User: What chemical problem does this site on oligoribonuclease from Gammaproteobacteria pose for an antibody Fv?

Target: MSFHESNLIWLDLEMTGLEPKTDKILEIATIVTDCDLNILAEGPVIAIHQSDELLNGMDEWCVNQHGQSGLTERCRQSVFDEQYAIEQTIKFLEKWVPKGASPMCGNSIGQDRRFLNAYMPVLEDYFHYRNLDISTIKELARRWKPDVLKKVKKKGVHLALEDIHESIAELKVYRTEFFNL

Starting Fv: VH: EVQLQESGPSLVKPSQTLSLTCSVTGDSVTSYSWSWIRKFPGNKLEYMGYIFTNGDTYYHPSLKSRISITRDTSKNQYYLQLNSVTTEDTATYYCARNYSDYWGQGTSVTVSS VL: DIVLTQSPATLSVTPGDSVSLSCRASQSVEHLLHWYQQKSHESPRLLIKYADDLLSGIPSRFSGSGSGTDFTLSINSVETEDFGMYFCQQGGSKLRTFGGGTKLEIK

A model of the two together, with the target as the first chain:
């Protein structure tokens, strides 16, 4: 139940918006589970330094959400850049999963991968090129068995670590209520 | 391979402005944070300031009124400007990638009449 | 300012000895403490980052330990190329600071 090629890396980013060319990463978190979705360890939770101009210029939803969660102030005060986040996250992951072994796991994780490609390519390269996207399963459940979605409970707090826990819990619902195993 | 090279004057008169350039190869100047560090006679090191990947800067409080760190992404260079120098600014000046895993060779600057 | 106090100021040893260099911070820097070696007429060389991460290409006789306020750089079986200055540096605040250094010299 330690370092293993079958362990899964879960990731979530908080961002200033949806476009990697113009938007920035605000927070990164990781969790490692085994293949049965038991949490083995929580990785570092890192807020990335951003300018007052960027933080004040986010759209109304982002300003309100990240202000309420305290993320905006954590970013303003942060001493950390993307390089620090890469190094600390990889130092954590190396204890649990070989480089290249795990898909990138999370909800709508393709969007997170686009941001990692733009801002943290060394970290993106630590993952297998495949995704384990819970949102793909969600889209199938919506179309084939929509009542399963009623069992998925999310607070939607938009903090990276908390959102990962919700993604893992969502997949557990699909394992018992959607898949025929 | 990442390489950093300082360039600029070796002698500057008191009250003048010291201007140094760091030329970066092997990395983009926008992909990392970059710093200026100086070593005084007597082996004291001082972290003068740095520029974040987003272009924000942080400066040592004792230098804040006289220091500027800027960059030029098209030339892949970043710069130190230190105004109103005194003889106490005599030091070896280094450019370095942030978290200081790559350093330039250093440039000796003497402030003297 | 976070003050880093390095001790001893000078450490005289014979090649083959094992040594420990101390760096103490005036307040917690968590794991954000780095160690450098500087030989005469050279630029500083990063040996260890984040308290205990040995950089690639640095001999395994070097190791780092500690967190918070007390940190140690250890050299197991000092070699002749190890003599020089050693500095710690903290990145736990926006104002990054260096220690005063420890000179490792041949006895």
């Amino acid at each position: 139940m330690s370092f293993h090629e079958s362990n899964l890396i879960w990731l979530d980013l908080e961002m200033t918006g949806l476009e990697p060319k113009t938007d920035k990463i605000l927070e990164i978190a990781t969790i490692v589970t085994d293949c049965d979705l038991n949490i083995l360890a929580e990785g570092p939770v890192i807020a990335i330094h951003q300018s007052d101009e960027l933080l004040n210029g986010m759209d109304e939803w982002c300003v309100n959400q990240h202000g309420q969660s305290g993320l905006t102030e954590r970013c303003r005060q942060s001493v950390f850049d993307e390089q620090y986040a890469i190094e600390q996250t990889i130092k954590f992951l190396e204890k649990w999963v070989p480089k290249g072994a795990s898909p990138m796991c999370g909800n709508s994780i393709g969007q997170d991968r686009r941001f990692l490609n733009a801002y943290m390519p060394v970290l993106e390269d630590y993952f297998h090129y495949r995704n384990l996207d819970i949102s793909t399963i969600k889209e199938l459940a919506r179309r084939w068995k929509p009542d399963v979605l009623k069992k998925v409970k999310k607070k939607g707090v938009h903090l990276a670590l908390e959102d990962i826990h919700e993604s893992i819990a969502e997949l557990k619902v699909y394992r018992t209520e959607f898949f025929n195993l | 391979e990442v390489q950093l090279q300082e360039s600029g004057p070796s002698l500057v008169k008191p009250s003048q402005t010291l201007s140094l350039t760091c030329s970066v190869t092997g990395d983009s100047v926008t992909s990392y944070s970059w710093s200026w560090i100086r070593k005084f006679p007597g082996n004291k090191l001082e972290y003068m300031g740095y520029i974040f990947t987003n272009g924000d800067t942080y400066y040592h409080p004792s230098l804040k009124s006289r220091i500027s760190i800027t960059r030029d992404t098209s030339k892949n260079q970043y710069y130190l400007q230190l105004n109103s120098v005194t003889t106490e600014d005599t030091a070896t000046y280094y450019c370095a990638r942030n978290y200081s895993d790559y350093w330039g060779q250093g440039t000796s600057v003497t402030v003297s009449s | 300012d976070i003050v880093l106090t390095q001790s001893p100021a000078t450490l005289s040893v014979t090649p083959g000895d094992s040594v420990s260099l101390s760096c103490r911070a005036s307040q917690s820097v968590e794991h954000l403490l780095h160690w450098y070696q500087q030989k005469s007429h050279e630029s500083p060389r990063l040996l260890i980052k984040y308290a205990d991460d040995l950089l690639s290409g640095i001999p395994s006789r070097f190791s780092g330990s500690g967190s918070g306020t007390d940190f140690t750089l250890s050299i197991n079986s000092v070699e002749t190329e190890d003599f020089g200055m050693y500095f710690c540096q903290q990145g736990g605040s926006k104002l990054r600071t260096f220690g005063g250094g420890t000179k490792l010299e041949i006895k």

Model: The site is mostly polar, so a binder must replace the water around its charged and amide groups while covering a few nonpolar side chains. The target's loops present His49, Gln50, Ser51, Val79, Phe80, Asp81 and Glu82, and its helices add Arg76, Gln77, Gln83, Tyr84, Glu87, Gln88 and Lys91.

H: and L: mark the antibody's heavy and light chains, numbered sequentially, and unprefixed residues are the target's. All structures and binding changes here are computed, not measured. Each mutant is compared with the parent, the best design so far.

User: What does L:K94N do?

Model: Predicted affinity is lower, so the parent stays. In CDR-L3, L:Lys94 lies against Gln77 and Val79. Asparagine may be too short to do the same, though the mutant has no reliable pose to confirm that.

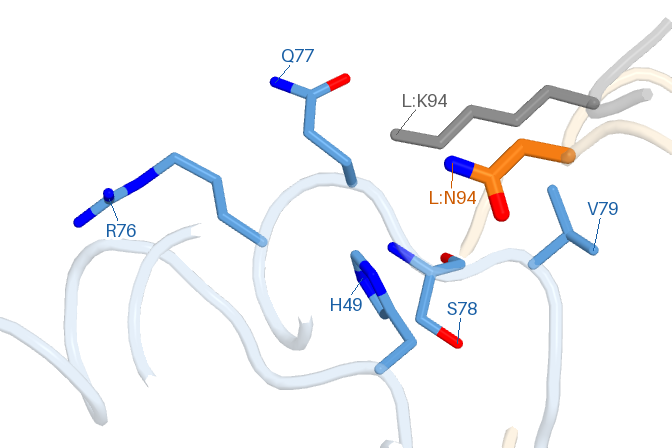
L:K94N near target Gln77 and Val79, with the old side chain gray, the new one orange and target residues blue. In every panel, a dashed line is a polar contact in that particular model; the text follows the consensus of the predictions, so the two can differ.

User: How about H:Y99M with L:G91F?

Model: This mutant ranks higher and becomes the parent. In CDR-H3, H:Tyr99 rested on Tyr84, whereas the flexible methionine settles against Gln83. In CDR-L3, L:Phe91 only grazes Val79, as the glycine did. The contacts offer no clear explanation, and neither change can be credited alone.

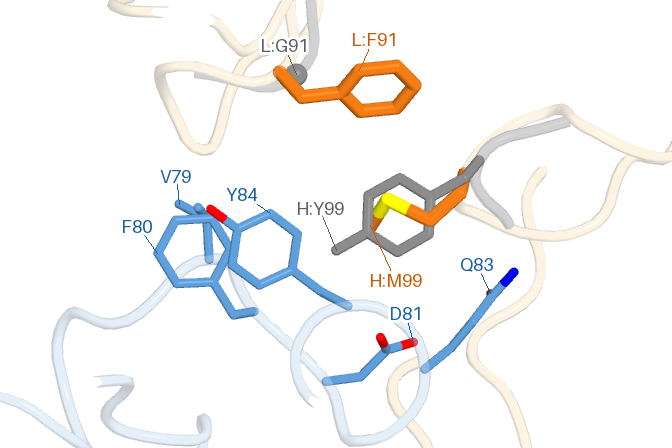
H:Y99M and L:G91F with target Val79, Gln83 and Tyr84.

User: And L:D53W?

Model: Predicted affinity is higher, and the tryptophan is kept. L:Asp53 in CDR-L2 began with a salt bridge to Lys91 but hardly reaches it in the parent. The indole spreads across Glu87, Gln88 and Lys91, probably covering their methylene groups.

H:Asn54 also gains a hydrogen bond to Gln50, while L:His31 loses its bond to Gln88 and L:Asp52 its salt bridge to Lys91. Broad packing seems worth more here than exposed polar pairs.

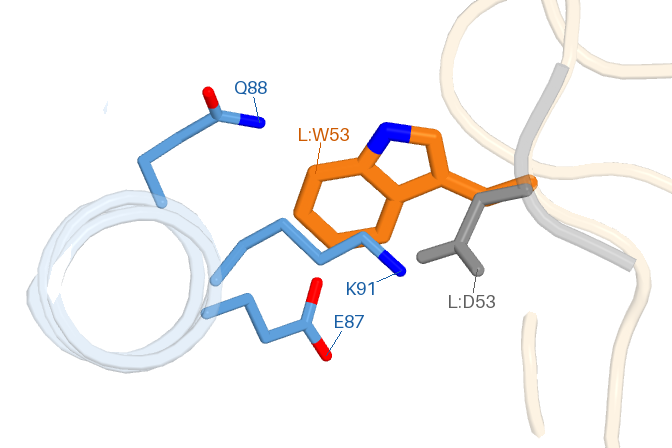
L:D53W with target Glu87, Gln88 and Lys91.

User: What happens with H:N98K and L:H31T?

Model: The pair ranks far lower and is dropped. In the parent, H:Asn98 of CDR-H3 just brushes Asp81, and L:His31 of CDR-L1 hydrogen-bonds to Tyr84. No dependable pose emerges for the mutant. Lysine could be crowded despite the nearby acid, or threonine could fall short of Tyr84.

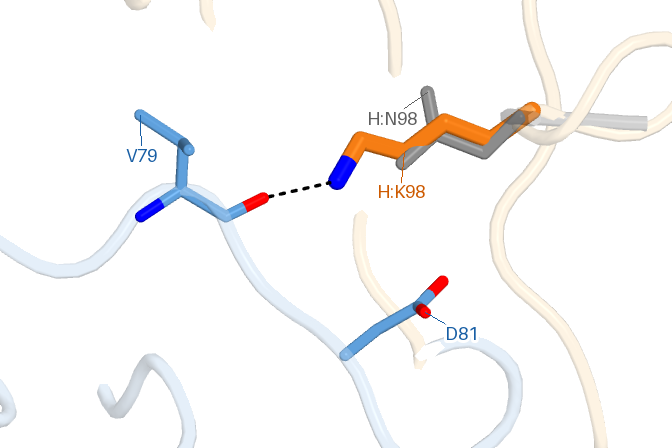
H:N98K with target Val79 and Asp81.

User: What about H:D56I with H:N98Y?

Model: Predicted affinity is much lower, and neither change stays. H:Asp56 in CDR-H2 hydrogen-bonds to His49 and sits against Ser51, and isoleucine cannot make that bond. Tyrosine adds bulk where H:Asn98 scarcely meets Asp81. With the mutant's pose uncertain, either could be responsible.

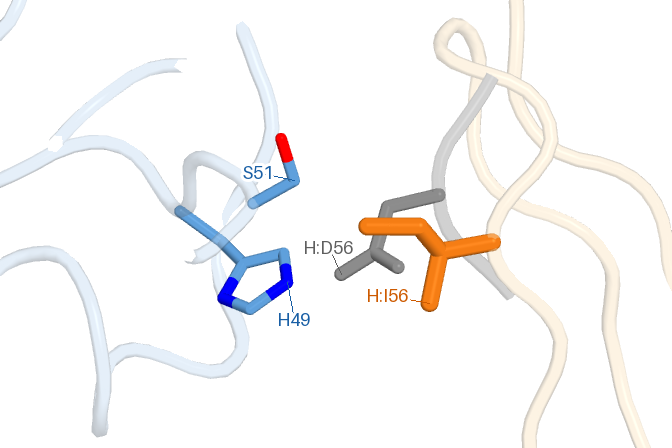
H:D56I with target His49 and Ser51.

User: How do H:D56T and L:K94R fare?

Model: They rank lower, leaving the parent in place. H:Thr56 still touches Ser51 but gives up the bond to His49. L:Arg94 bonds to His49 instead and keeps the lysine's hydrogen bond to the Arg76 backbone, but not its packing on Gln77 and Val79. L:Trp53 also slips off Gln88, and L:Phe91 loses a contact with Tyr84. The new bond apparently does not repay these losses.

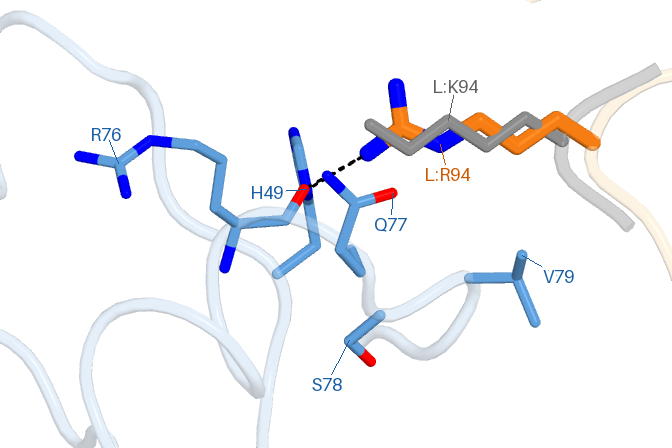
L:K94R with target His49, Arg76, Gln77 and Val79.

User: Suppose H:N54D is paired with H:D56N?

Model: Predicted affinity is lower, so both are set aside. The swap moves a negative charge along CDR-H2. H:Asp54 trades the asparagine's bond to Gln50 for bonds to Ser51 and its backbone, while H:Asn56 retains the His49 and Ser51 contacts. L:Asp52 regains its salt bridge to Lys91, and L:Trp53 leaves Gln88. Where the charge sits may matter more than added hydrogen bonds.

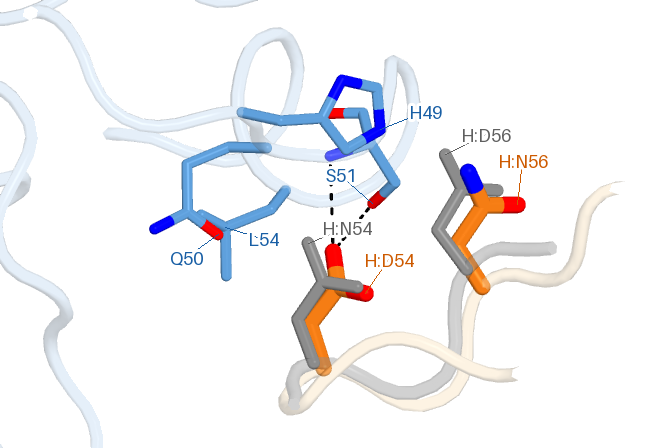
H:N54D and H:D56N with target His49, Gln50 and Ser51.

User: What does H:S33K do?

Model: It ranks far lower and is discarded. The small hydroxyl of H:Ser33 in CDR-H1 hydrogen-bonds to Asp81. Lysine complements that acid in charge, but the mutant has no convincing pose, which suggests too little room for a long side chain.

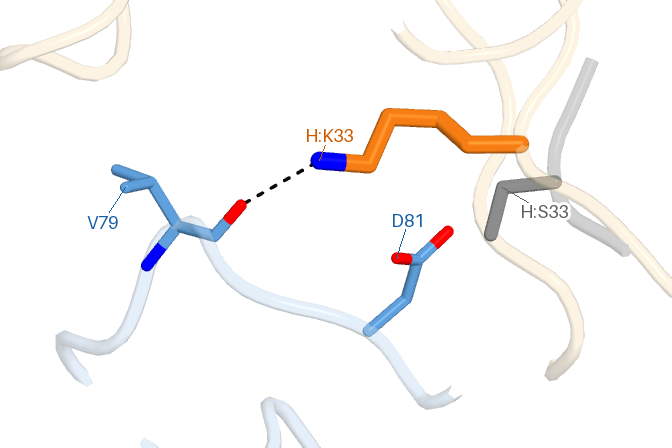
H:S33K with target Val79 and Asp81.

User: And H:N54S with H:M99Y?

Model: Predicted affinity is much higher, making this the parent. H:Ser54 rests against Gln50 where asparagine hydrogen-bonded. The restored H:Tyr99 exchanges methionine's Gln83 contact for packing on Asp81 and Tyr84 and a bond to the Val79 backbone. H:Phe52 now reaches Val79 and H:Asp56 packs against His49, although L:Lys94 leaves Gln77.

The ring plausibly seats the binder more snugly, but the serine may contribute too. Methionine's earlier success came alongside L:G91F, so it never showed a preference for methionine itself.

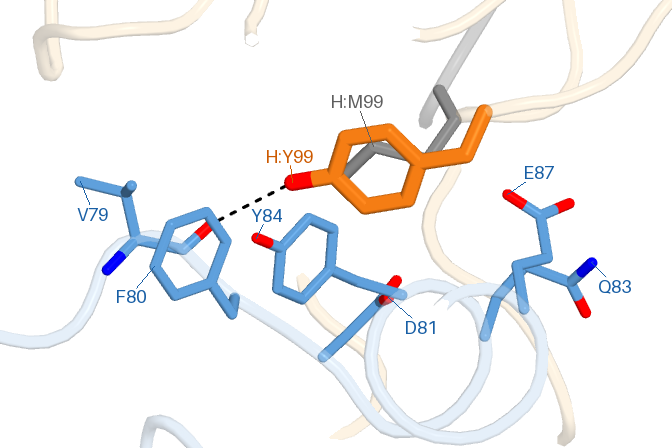
H:M99Y with target Val79, Asp81, Gln83 and Tyr84.

User: What comes of H:S54A and L:S93N?

Model: Predicted affinity is essentially unchanged, and the parent is retained. H:Ala54 only skims Gln50 and Ser51, and L:Asn93 in CDR-L3 is as marginal to Val79 as serine was. L:Lys94 gains a bond to the Arg76 backbone while H:Phe52 loses Val79. Both positions seem tolerant, unless the effects cancel.

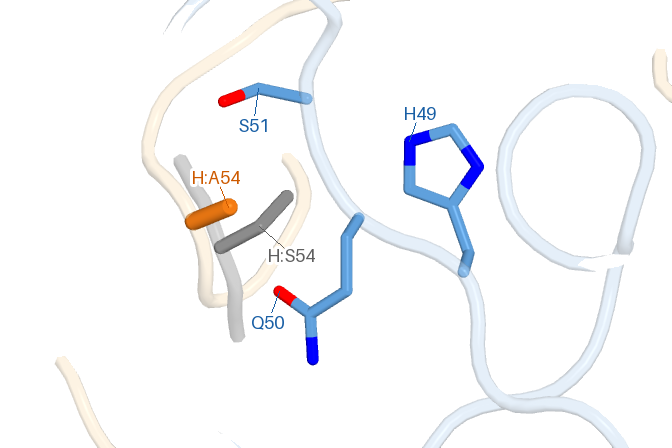
H:S54A with target Gln50 and Ser51.

User: How about H:Y32T?

Model: This mutant ranks lower, so tyrosine stays. H:Tyr32 in CDR-H1 lies against Gln83. Threonine abandons that contact and hydrogen-bonds to Asp81, as does H:Asn98 now. Since bonding to a carboxylate means displacing water, these gains probably cannot offset the lost ring.

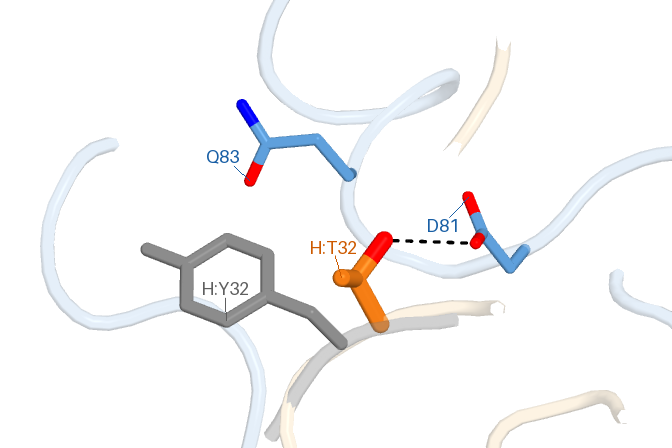
H:Y32T with target Asp81 and Gln83.

User: What about H:N98I with H:Y99F?

Model: The pair ranks higher and is carried forward. H:Phe99 still packs on Asp81 and Tyr84, without tyrosine's bond to the Val79 backbone. H:Ile98 makes no lasting target contact, where asparagine grazed Asp81 and Gln83. H:Thr53 gains packing on Asp81, and L:Lys94 engages Gln77 and the Arg76 backbone, while H:Asp56 packs less on His49 and L:Tyr50 less on Glu87.

The hydroxyl therefore looks dispensable. Isoleucine might help shape the loop, but the two effects cannot be separated.

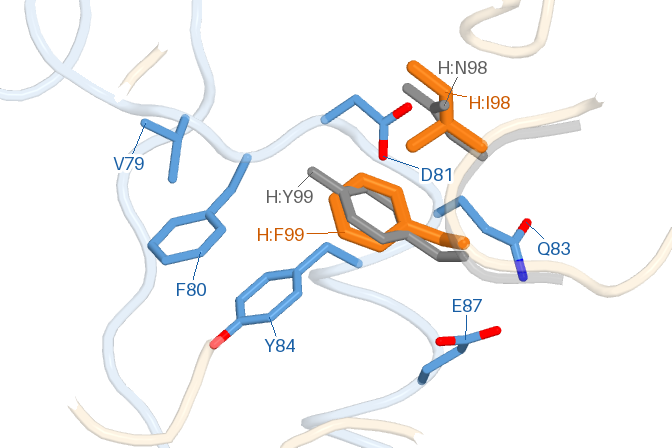
H:Y99F and H:N98I with target Val79, Asp81, Gln83 and Tyr84.

User: What do L:F91R and L:S93T give?

Model: Much lower predicted affinity, so the parent stands. L:Phe91 lightly touches Val79 and Phe80, and L:Ser93 brushes Val79. The mutant cannot be placed with confidence. A charge beside that nonpolar patch may be costly, though the branched threonine could also interfere.

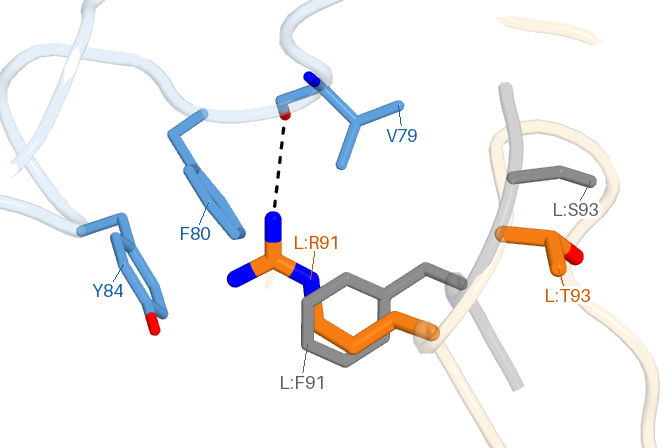
L:F91R and L:S93T with target Val79, Phe80 and Tyr84.

User: And H:F52A?

Model: It ranks far lower, and phenylalanine is retained. In CDR-H2, H:Phe52 packs against both His49 and Val79, whereas alanine holds no steady contact. H:Thr53 also loses its packing on Asp81, and L:Lys94 on Gln77. The ring appears to brace the surrounding interface as well as cover the target.

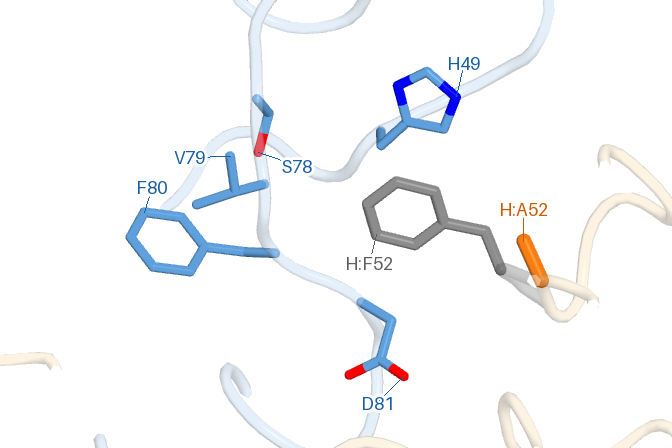
H:F52A with target His49, Val79 and Asp81.

User: How does H:S33A with L:Y50M fare?

Model: Predicted affinity is far lower, and both changes are rejected. Alanine lacks the hydroxyl that H:Ser33 offers Asp81. Methionine removes the CDR-L2 ring of L:Tyr50, which lies on Tyr84 and hydrogen-bonds to Glu87. Two acids may be left without partners, but no trustworthy pose shows which loss matters more.

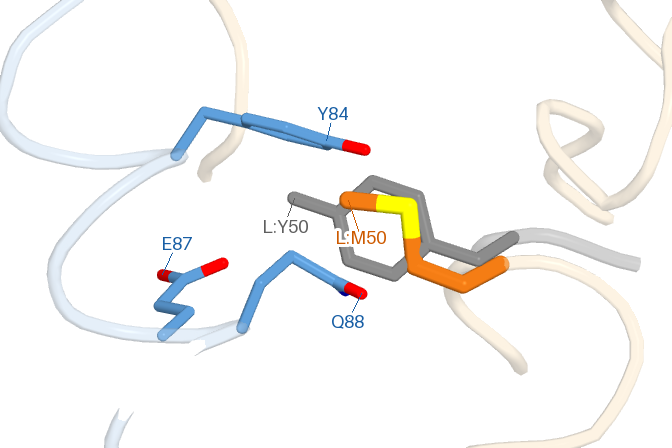
L:Y50M with target Tyr84 and Glu87.

User: What does H:D56N do alone?

Model: The mutant ranks lower, so aspartate stays. Asparagine keeps both the His49 hydrogen bond and the Ser51 packing, so contacts do not explain the drop. The negative charge may strengthen the interaction with histidine, which would fit the lower ranking of the isoleucine, threonine and earlier asparagine mutants too.

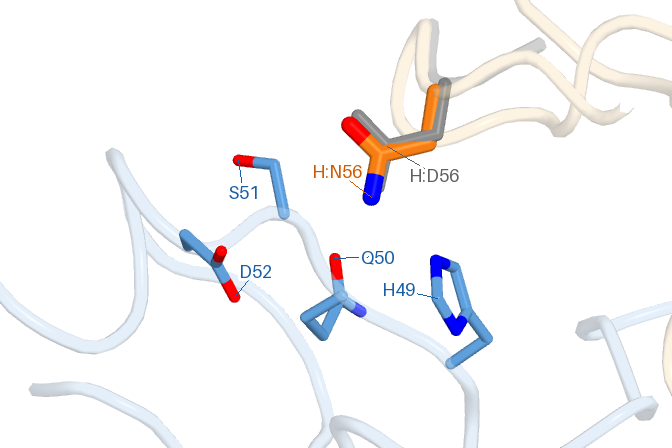
H:D56N with target His49 and Ser51.

User: Which design is best overall?

Model: The one carrying H:N54S, H:N98I, H:Y99F, L:D53W and L:G91F. Its predicted affinity is far higher than the starting Fv's, and its interface is modelled with confidence.

Final Fv: VH: EVQLQESGPSLVKPSQTLSLTCSVTGDSVTSYSWSWIRKFPGNKLEYMGYIFTSGDTYYHPSLKSRISITRDTSKNQYYLQLNSVTTEDTATYYCARIFSDYWGQGTSVTVSS VL: DIVLTQSPATLSVTPGDSVSLSCRASQSVEHLLHWYQQKSHESPRLLIKYADWLLSGIPSRFSGSGSGTDFTLSINSVETEDFGMYFCQQFGSKLRTFGGGTKLEIK

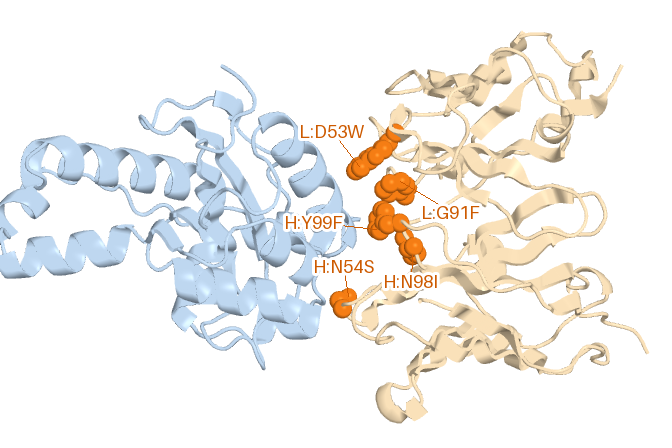
The final complex, with the target pale blue, the binder pale orange and side chains that differ from the start as orange spheres.

User: So what does this target want from a binder?

Model: The predictions favor aromatic rings spread over this polar surface. Single changes support H:Phe52 on His49 and Val79, H:Tyr32 on Gln83, and L:Trp53 on Glu87 and Lys91. Paired changes point to H:Phe99 on Asp81 and Tyr84, L:Tyr50 on Tyr84 and Glu87, and L:Phe91 near Val79.

Among polar residues, they favor acidic H:Asp56 at His49, small H:Ser33 at Asp81, and long L:Lys94 beside Arg76 and Gln77. L:His31 bonding to Tyr84 is supported less directly, and H:54 seems to accept serine or alanine. L:Leu32 on Phe80 and Tyr84, L:Lys49 pairing with Glu87, H:Thr53 bonding to Glu82 and H:Tyr58 on His49 also contribute contacts, but were never varied.

The predictions argue against shrinking the rings at H:32 and H:52, neutralizing H:Asp56, or putting lysine at H:33 just because an acid is near. Lysine or tyrosine at H:98 and arginine at L:91 are also suspect, though each appeared only in a pair.